# Antibody Fv variants against an AbiEii/AbiGii family nucleotidyl transferase

Target, an AbiEii/AbiGii toxin family nucleotidyl transferase from Bacilli: MLVYEKIRASCQQIEDYKLVGNKTRARDLYDIYKILTNPKQAHLREAVLAQDNFYILENIFKAKDVPLELMLKLDSKESDLAEDYKTKVIPQITSSETEDFDYIFFYNKDLFEKLFEEYQNYKQEE

Starting Fv: VH: QVQLVQSGAEVKKPGASVKVSCKASGYTFTKYAIHWVRQAPGQGLEWMGYINPYNGSTKYNEKFKGKATMTSDTSASTAYMELSSLRSDDTAVYYCARFDYSTVSGLDYWGQGTTVTVSS VL: DIVMTQSPSTLSASVGDRVTITCKASQSIDYLLAWYQQKPGKAPKLLISDITNRASGVPSRFSGSGSGTEFTLTISSLQPDDFATYFCQQGGNSIVTFGQGTKLEIK

Computed backbone of the complex, before any changes:
Amino acid sequence: MLVYEKIRASCQQIEDYKLVGNKTRARDLYDIYKILTNPKQAHLREAVLAQDNFYILENIFKAKDVPLELMLKLDSKESDLAEDYKTKVIPQITSSETEDFDYIFFYNKDLFEKLFEEYQNYKQEE
Amino acid sequence: QVQLVQSGAEVKKPGASVKVSCKASGYTFTKYAIHWVRQAPGQGLEWMGYINPYNGSTKYNEKFKGKATMTSDTSASTAYMELSSLRSDDTAVYYCARFDYSTVSGLDYWGQGTTVTVSS
Amino acid sequence: DIVMTQSPSTLSASVGDRVTITCKASQSIDYLLAWYQQKPGKAPKLLISDITNRASGVPSRFSGSGSGTEFTLTISSLQPDDFATYFCQQGGNSIVTFGQGTKLEIK
Repeated sequence: MLVYEKIRASCQQIEDYKLVGNKTRARDLYDIYKILTNPKQAHLREAVLAQDNFYILENIFKAKDVPLELMLKLDSKESDLAEDYKTKVIPQITSSETEDFDYIFFYNKDLFEKLFEEYQNYKQEE
Repeated sequence: QVQLVQSGAEVKKPGASVKVSCKASGYTFTKYAIHWVRQAPGQGLEWMGYINPYNGSTKYNEKFKGKATMTSDTSASTAYMELSSLRSDDTAVYYCARFDYSTVSGLDYWGQGTTVTVSS
Repeated sequence: DIVMTQSPSTLSASVGDRVTITCKASQSIDYLLAWYQQKPGKAPKLLISDITNRASGVPSRFSGSGSGTEFTLTISSLQPDDFATYFCQQGGNSIVTFGQGTKLEIK
């Protein structure tokens, strides 16, 4: 699932993964926001949070050796992500598609926290 | 039980300043943006800007830059909006309203409004 | 800057009528479009977010539709409680713009 790949990539840049040669990337958070907030794609938001798909989520994180717990640590990169959004993402999109960073960041923060909570429920039932 | 309670009505002279408060209860104050919207007598709604209480960041309608200042006090769960250099055409009802980042919804809860009257 | 223009400015209707209020954007907008109801002396109340999504507790007779530059609020069978002023709003993720409002009056 493409959204799970972007979530894993966003987590991979957090403190438990040193950013060796890879700097902070806000583009994946922008993409998650645009994909999941589109009303024509409402089924994707439901699918992201559905426990039936968490086998895929686990495999995507495991393939890159990224701990799922990093979904709770997005705050540690807030300032770096804000700067990357301003300098790298905004110049590549049109003014009508531009979102304030706070909306993109806090949407993703809530999404990652909800997803990890649902994942914990899933593991508890195994 | 979400509630936004604003400070009382104000009467001011031209050139004065006013600070309106918006006290939030029934939810985690830092998880929602607070928007400010004004409505002059008999007129529509005019967006002034917002504050993010989590990090203190603000966005202003260009019309109100240099005129409005939005702040928050997280320990008091209260947002503030200050208007400087008041003119008679600043006479309006001023609303605070919150925005839920997680649903990308509209402004779901509104304060009762604060009437600011500017007259000589 | 995006200008939101509502039509009509005033609408007279009777209980039981189907009414449609239109909001037109000066340029194509994304899906962040909301509708509000306001009664005299009261704060606005959110009816619809994301073009079509009814807020909690909003009756099913309220519906939203549209895309691009043209959006509509429809009340399928007008009730006495529905006589109010209605506003559209674009944004909420950046700069926010309201339409000028549509006053719905009893005929």

The site is mostly helical. Target Y103 lies among heavy-chain H35, Y50, F99 and Y101 and light-chain CDR-L3. CDR-H2 hydrogen-bonds to the acidic target residues D75, E78, D100 and D102, while CDR-L1 meets target K34 and T37 through P39. Numbering runs sequentially along each chain.

All structures and binding effects here are computed rather than measured, and may be mistaken. Each mutant is made from and compared with the parent sequence, meaning the best design up to that point.

1. Light-chain G92->W scores below the parent sequence. This CDR-L3 glycine hydrogen-bonds to target Y103 through its backbone, and with tryptophan the model finds no reliable binding mode. The large ring may crowd the loop or change its shape.

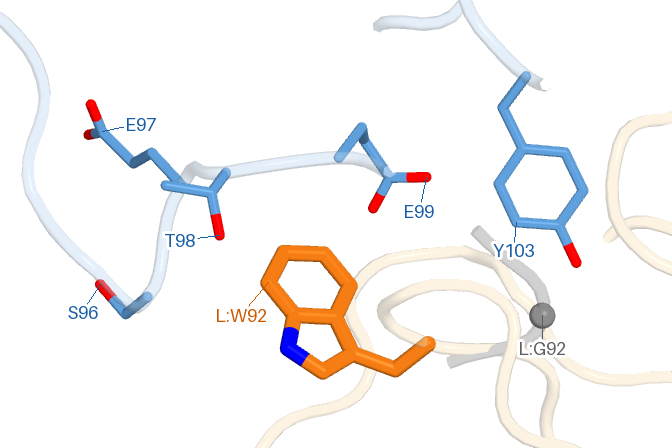
Light-chain G92->W near target S96 through E99 and Y103, with the old side chain gray, the new one orange and target residues blue. Throughout, dashed lines are the polar contacts of just the one model drawn; a bond that most other predictions lack is treated as absent in the text.

2. Heavy-chain T103->G with light-chain Y31->I is expected to hurt. The CDR-H3 threonine has no lasting contact, but the CDR-L1 tyrosine lies against target T37, N38 and P39, hydrogen-bonding to T37 and the N38 backbone. The mutant's placement is uncertain. Losing the ring and hydroxyl is a plausible cause, though glycine could also loosen CDR-H3.

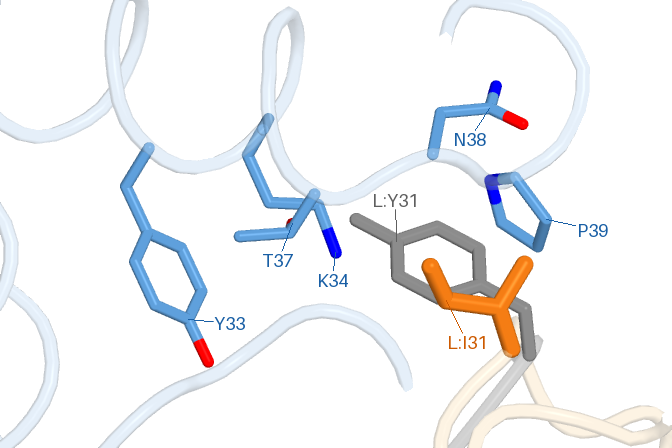
Light-chain Y31->I, overlaid on the parent pose beside target T37, N38 and P39.

3. With heavy-chain F99->M and light-chain N93->E, the Fv is less likely to bind, by the model. Both original residues rest against target Y103, and the asparagine also hydrogen-bonds to target E99. No dependable complex emerges. Glutamate might repel that acid, and methionine gives up an aromatic contact.

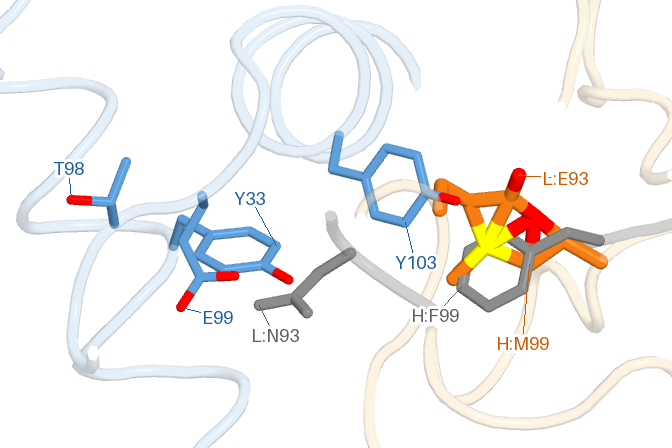
Light-chain N93->E and heavy-chain F99->M on the parent pose, near target E99 and Y103.

4. Heavy-chain Y101->S plus light-chain S94->A scores below the parent sequence. The CDR-H3 tyrosine covers target D102, Y103 and F106, while the CDR-L3 serine hydrogen-bonds to target D100. The new contacts are unresolved, but the pair removes both a broad packing surface and a hydrogen-bonding group, and either loss could matter.

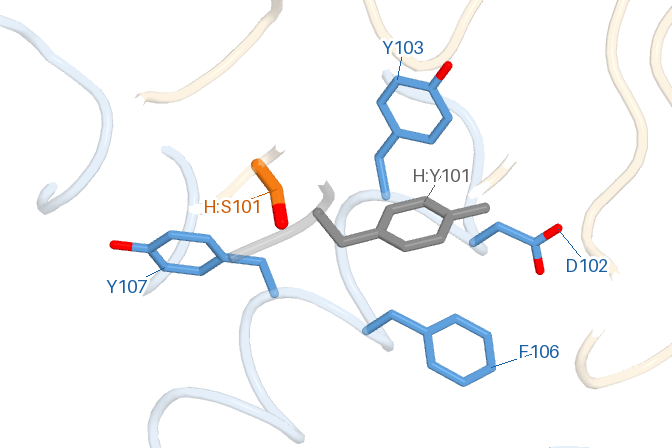
Heavy-chain Y101->S on the parent pose, with target D102, Y103, F106 and Y107.

5. Pairing heavy-chain Y50->F with light-chain D30->T is expected to hurt. The CDR-H2 tyrosine hydrogen-bonds to target D100 and touches Y103, and the CDR-L1 aspartate forms a salt bridge with target K34. The model cannot place this mutant with confidence. The missing hydroxyl, the missing charge or both may be responsible.

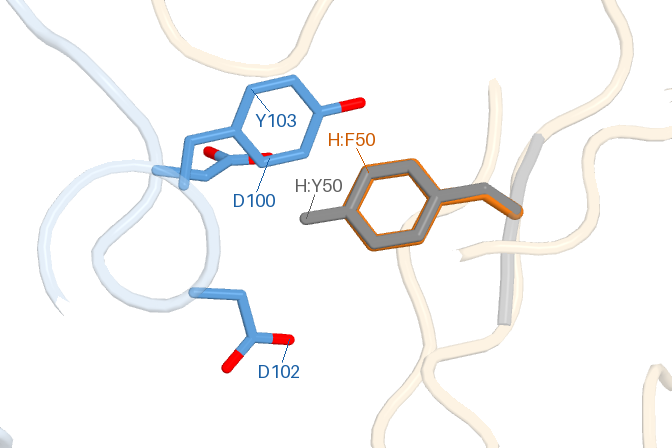
Heavy-chain Y50->F on the parent pose, beside target D100, D102 and Y103.

6. Light-chain S94->M alone makes binding less likely, by the model. Methionine cannot reproduce the serine hydroxyl's bond to target D100, and no convincing pose results. A long, nonpolar side chain probably fits poorly against this acidic target loop.

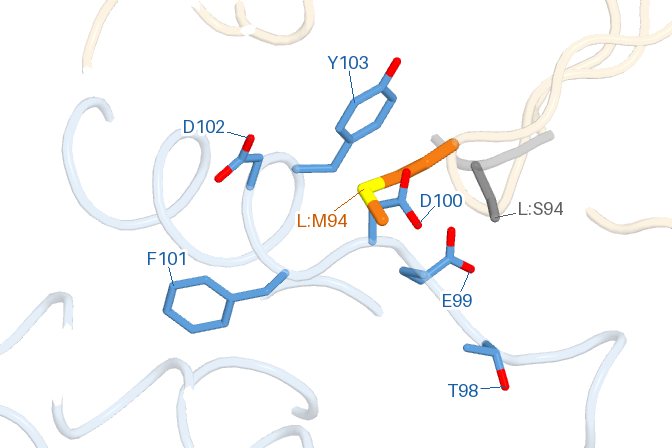
Light-chain S94->M on the parent pose, alongside target T98 through Y103.

7. The mutant carrying heavy-chain Y50->V and light-chain S94->H scores below the parent sequence. Both replaced residues hydrogen-bond to target D100, and the tyrosine also leans on target Y103. The new arrangement is uncertain: valine may be too short to reach, or histidine too bulky for the serine's place.

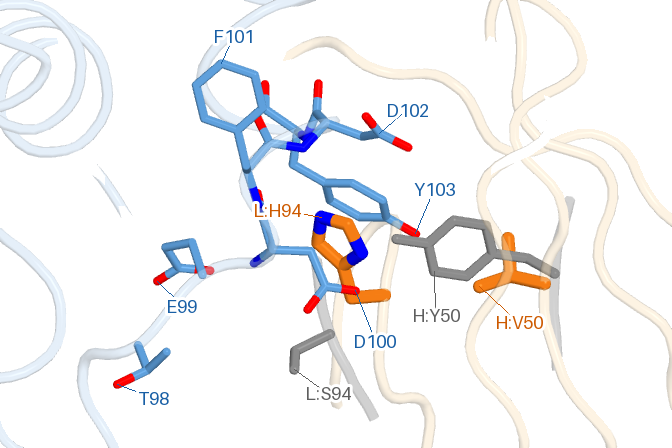
Light-chain S94->H and heavy-chain Y50->V on the parent pose, with target T98 through Y103.

8. Heavy-chain F99->L and light-chain N93->L together are expected to hurt. The originals both contact target Y103, and the mutant has no trustworthy pose. Leucine supplies neither phenylalanine's flat ring nor an amide for bonding to target E99, so hydrophobicity alone seems insufficient at one or both positions.

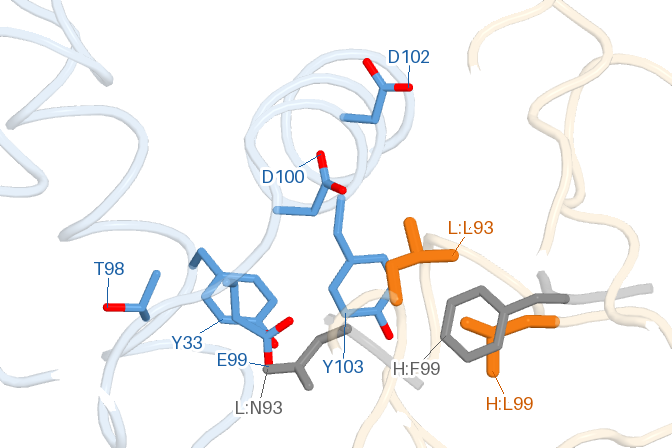
Light-chain N93->L and heavy-chain F99->L near target Y33, E99, D100 and Y103.

9. Heavy-chain N55->S scores below the parent sequence, which is still the starting Fv. This CDR-H2 asparagine hydrogen-bonds to target E78. Serine is also polar but may be too short to span the gap, although the modelled complex is too uncertain to confirm this.

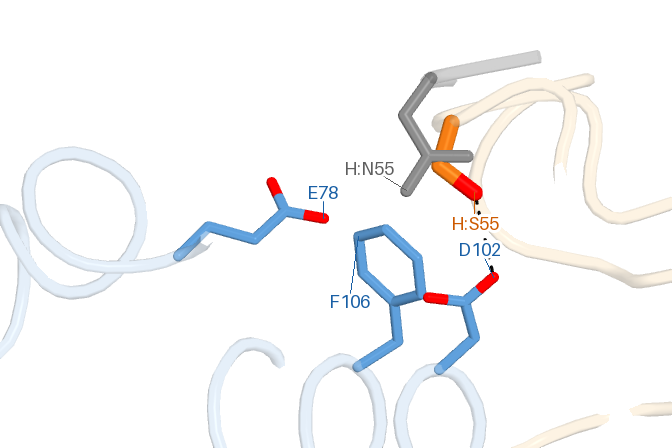
Heavy-chain N55->S with target E78, D102 and F106.

10. Heavy-chain Y101->F is expected to help, and the mutant becomes the parent sequence. Phenylalanine keeps the packing against target D102, Y103 and F106, suggesting that this largely aromatic patch suits a ring without a hydroxyl. Elsewhere, light-chain Y31 gains contact with target Y33, and light-chain D30 no longer sits near the like charge of target E99. Heavy-chain K59 loses its packing and salt bridge with target D100.

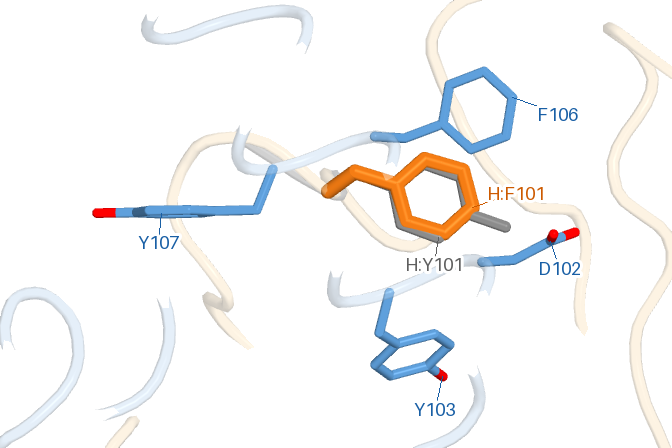
Heavy-chain Y101->F among target D102, Y103, F106 and Y107.

11. Heavy-chain F101->Y with light-chain N93->L scores far below the parent sequence. The first edit returns the hydroxyl to the ring facing target Y103 and F106, which probably explains part of the drop. The asparagine now only grazes target S95, S96 and T98, and the mutant cannot be placed reliably, so the contacts leave leucine's share unexplained.

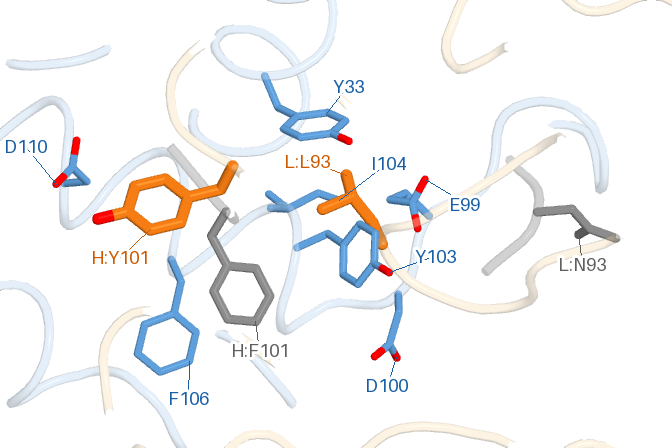
Heavy-chain F101->Y and light-chain N93->L on the parent pose, near target E99, D100, Y103 and F106.

12. Heavy-chain S102->R plus light-chain D30->Q is expected to hurt. In CDR-H3, arginine rests against target D110 as serine does, without forming a salt bridge. Glutamine gives up the aspartate's bridge to target K34 and merely brushes P39. That lost charge pair is the likelier cause, though neither edit is tested alone.

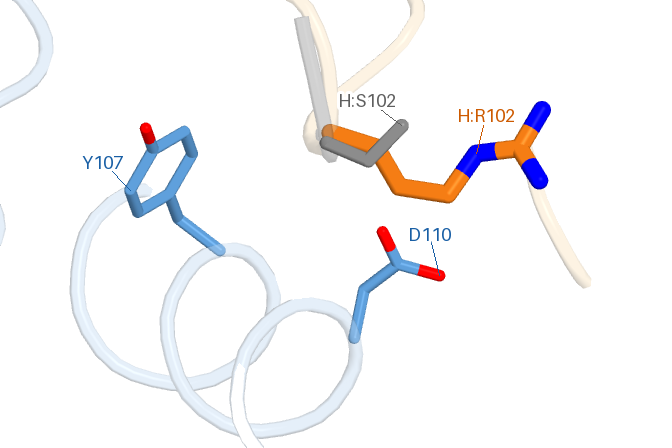
Heavy-chain S102->R beside target Y107 and D110.

13. With heavy-chain H35->V and F101->R, the Fv is much less likely to bind, by the model. The CDR-H1 histidine hydrogen-bonds to target Y103, and the phenylalanine lies against target D102, Y103 and F106. No credible pose remains. Valine cannot make that bond, and arginine would presumably force a charge against the aromatic patch.

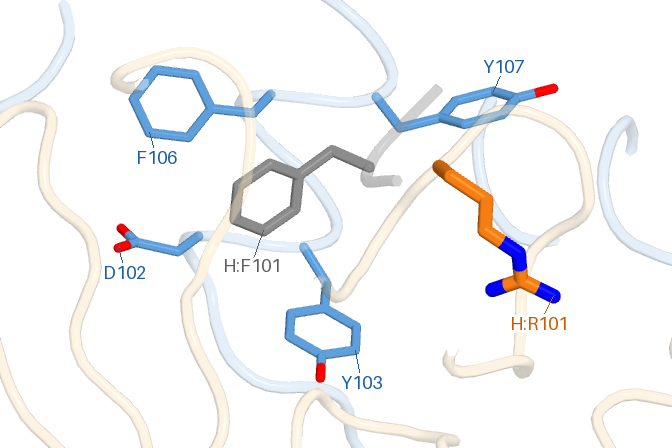
Heavy-chain F101->R on the parent pose, facing target D102, Y103, F106 and Y107.

14. Combining heavy-chain N55->R and F101->I gives a mutant that scores far below the parent sequence. The edits replace a hydrogen-bond partner of target E78 and the ring covering target Y103 and F106, leaving the binding mode in doubt. Branched isoleucine may pack poorly there, and arginine may be too long despite its complementary charge.

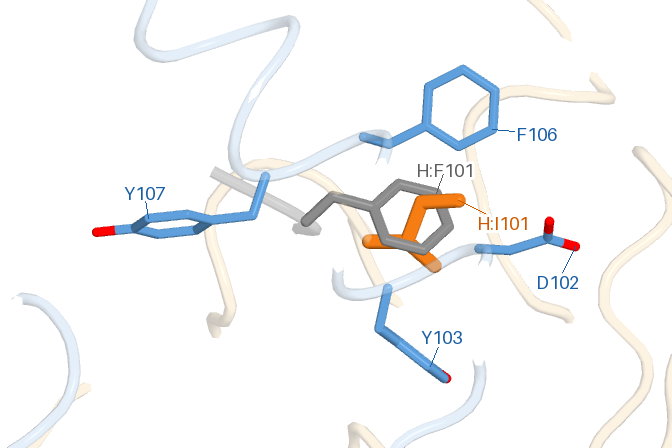
Heavy-chain F101->I with target D102, Y103, F106 and Y107.

15. Light-chain L32->H with S94->G scores above the parent sequence, and both edits are carried forward. In CDR-L1, leucine hardly reaches target Y33 and E99, whereas histidine packs against the first and hydrogen-bonds to the second. Glycine gives up the serine's packing on target D100 and its bond to that residue's backbone. Among other shifts, heavy-chain K59 regains its salt bridge and light-chain Y31 bonds to the target K34 backbone. Histidine's new contacts could explain the gain, but glycine's flexibility may contribute.

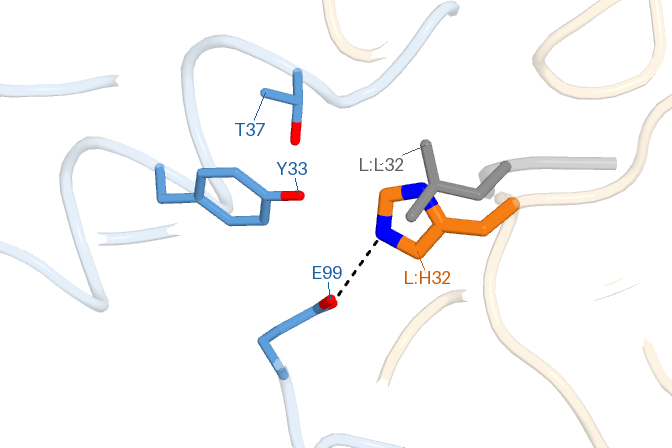
Light-chain L32->H near target Y33, T37 and E99.

16. Heavy-chain S57->Y and light-chain G91->R make binding more likely, by the model, and both join the parent sequence. In CDR-H2, tyrosine trades the serine's hydrogen bond to target D102 for one to D100 and lies against both acids. In CDR-L3, where glycine only skims target Y103, arginine packs against that ring, hydrogen-bonds to target Y33 and forms a salt bridge with E99. Nearby, heavy-chain N55 gains a bond to target D102, light-chain H32 swaps packing for a hydrogen bond at target Y33, and light-chain N93 pairs backbones with target T98. Heavy-chain V104 loses contact with target Y107. Both larger side chains appear to fill unused space, though their effects cannot be separated.

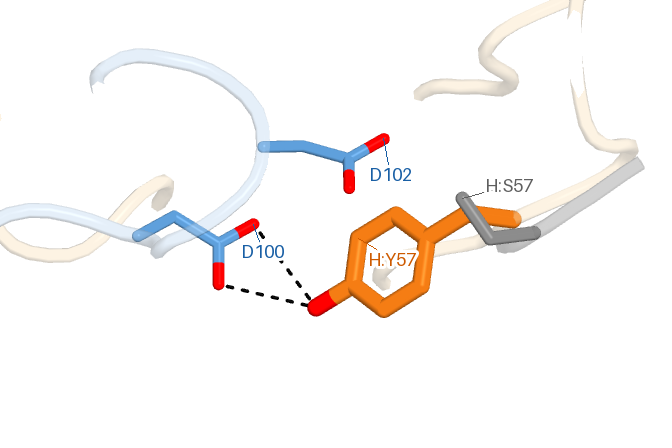
Heavy-chain S57->Y beside target D100 and D102.

17. Light-chain R91->N with N93->L is expected to hurt, so the parent sequence stands. The new asparagine still touches target Y103 but lacks arginine's bonds to target Y33 and E99. Leucine settles against target S96, and CDR-L3 loses its backbone hydrogen bonds to target T98 and E99. Dismantling this polar network probably outweighs the restored contact between heavy-chain V104 and target Y107.

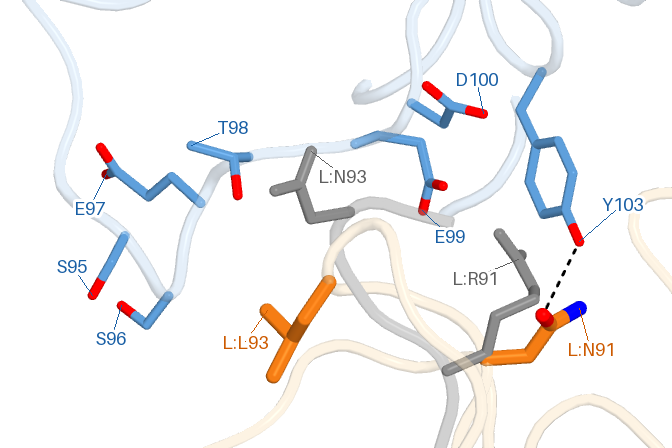
Light-chain R91->N and N93->L with target S95 through D100 and Y103.

The best design overall is mutant 16: VH: QVQLVQSGAEVKKPGASVKVSCKASGYTFTKYAIHWVRQAPGQGLEWMGYINPYNGYTKYNEKFKGKATMTSDTSASTAYMELSSLRSDDTAVYYCARFDFSTVSGLDYWGQGTTVTVSS VL: DIVMTQSPSTLSASVGDRVTITCKASQSIDYHLAWYQQKPGKAPKLLISDITNRASGVPSRFSGSGSGTEFTLTISSLQPDDFATYFCQQRGNGIVTFGQGTKLEIK

It carries heavy-chain S57->Y and Y101->F with light-chain L32->H, G91->R and S94->G. It scores far above the starting Fv, and its interface is predicted with confidence.

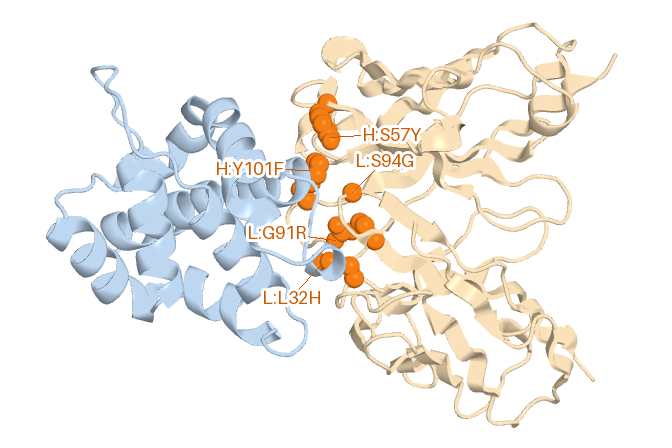
The whole final complex, with the target pale blue, the Fv pale orange and side chains that differ from the start as orange spheres.

The predictions favor an aromatic enclosure for target Y103 and F106, built from heavy-chain Y50, F99 and F101, with heavy-chain H35 supplying a hydrogen bond. Phenylalanine over tyrosine at heavy-chain 101 is the only gain traced to a single edit.

Around that core, they favor hydrogen-bond donors and positive charge that can reach the target's acids: heavy-chain N55 for E78 and D102, heavy-chain Y57 for D100, and light-chain R91 for E99. Light-chain H32, Y31 and D30 hold the neighboring stretch, offering a polar ring to target Y33, a tyrosine to target T37 through P39, and a negative charge to target K34.

They disfavor bulk at light-chain 92 and 94 and a shorter side chain at heavy-chain 55. On the weaker evidence of paired edits, they also argue against removing the rings at heavy-chain 50, 99 and 101 or light-chain 31, neutralizing light-chain D30 or R91, and replacing light-chain N93 with leucine or glutamate.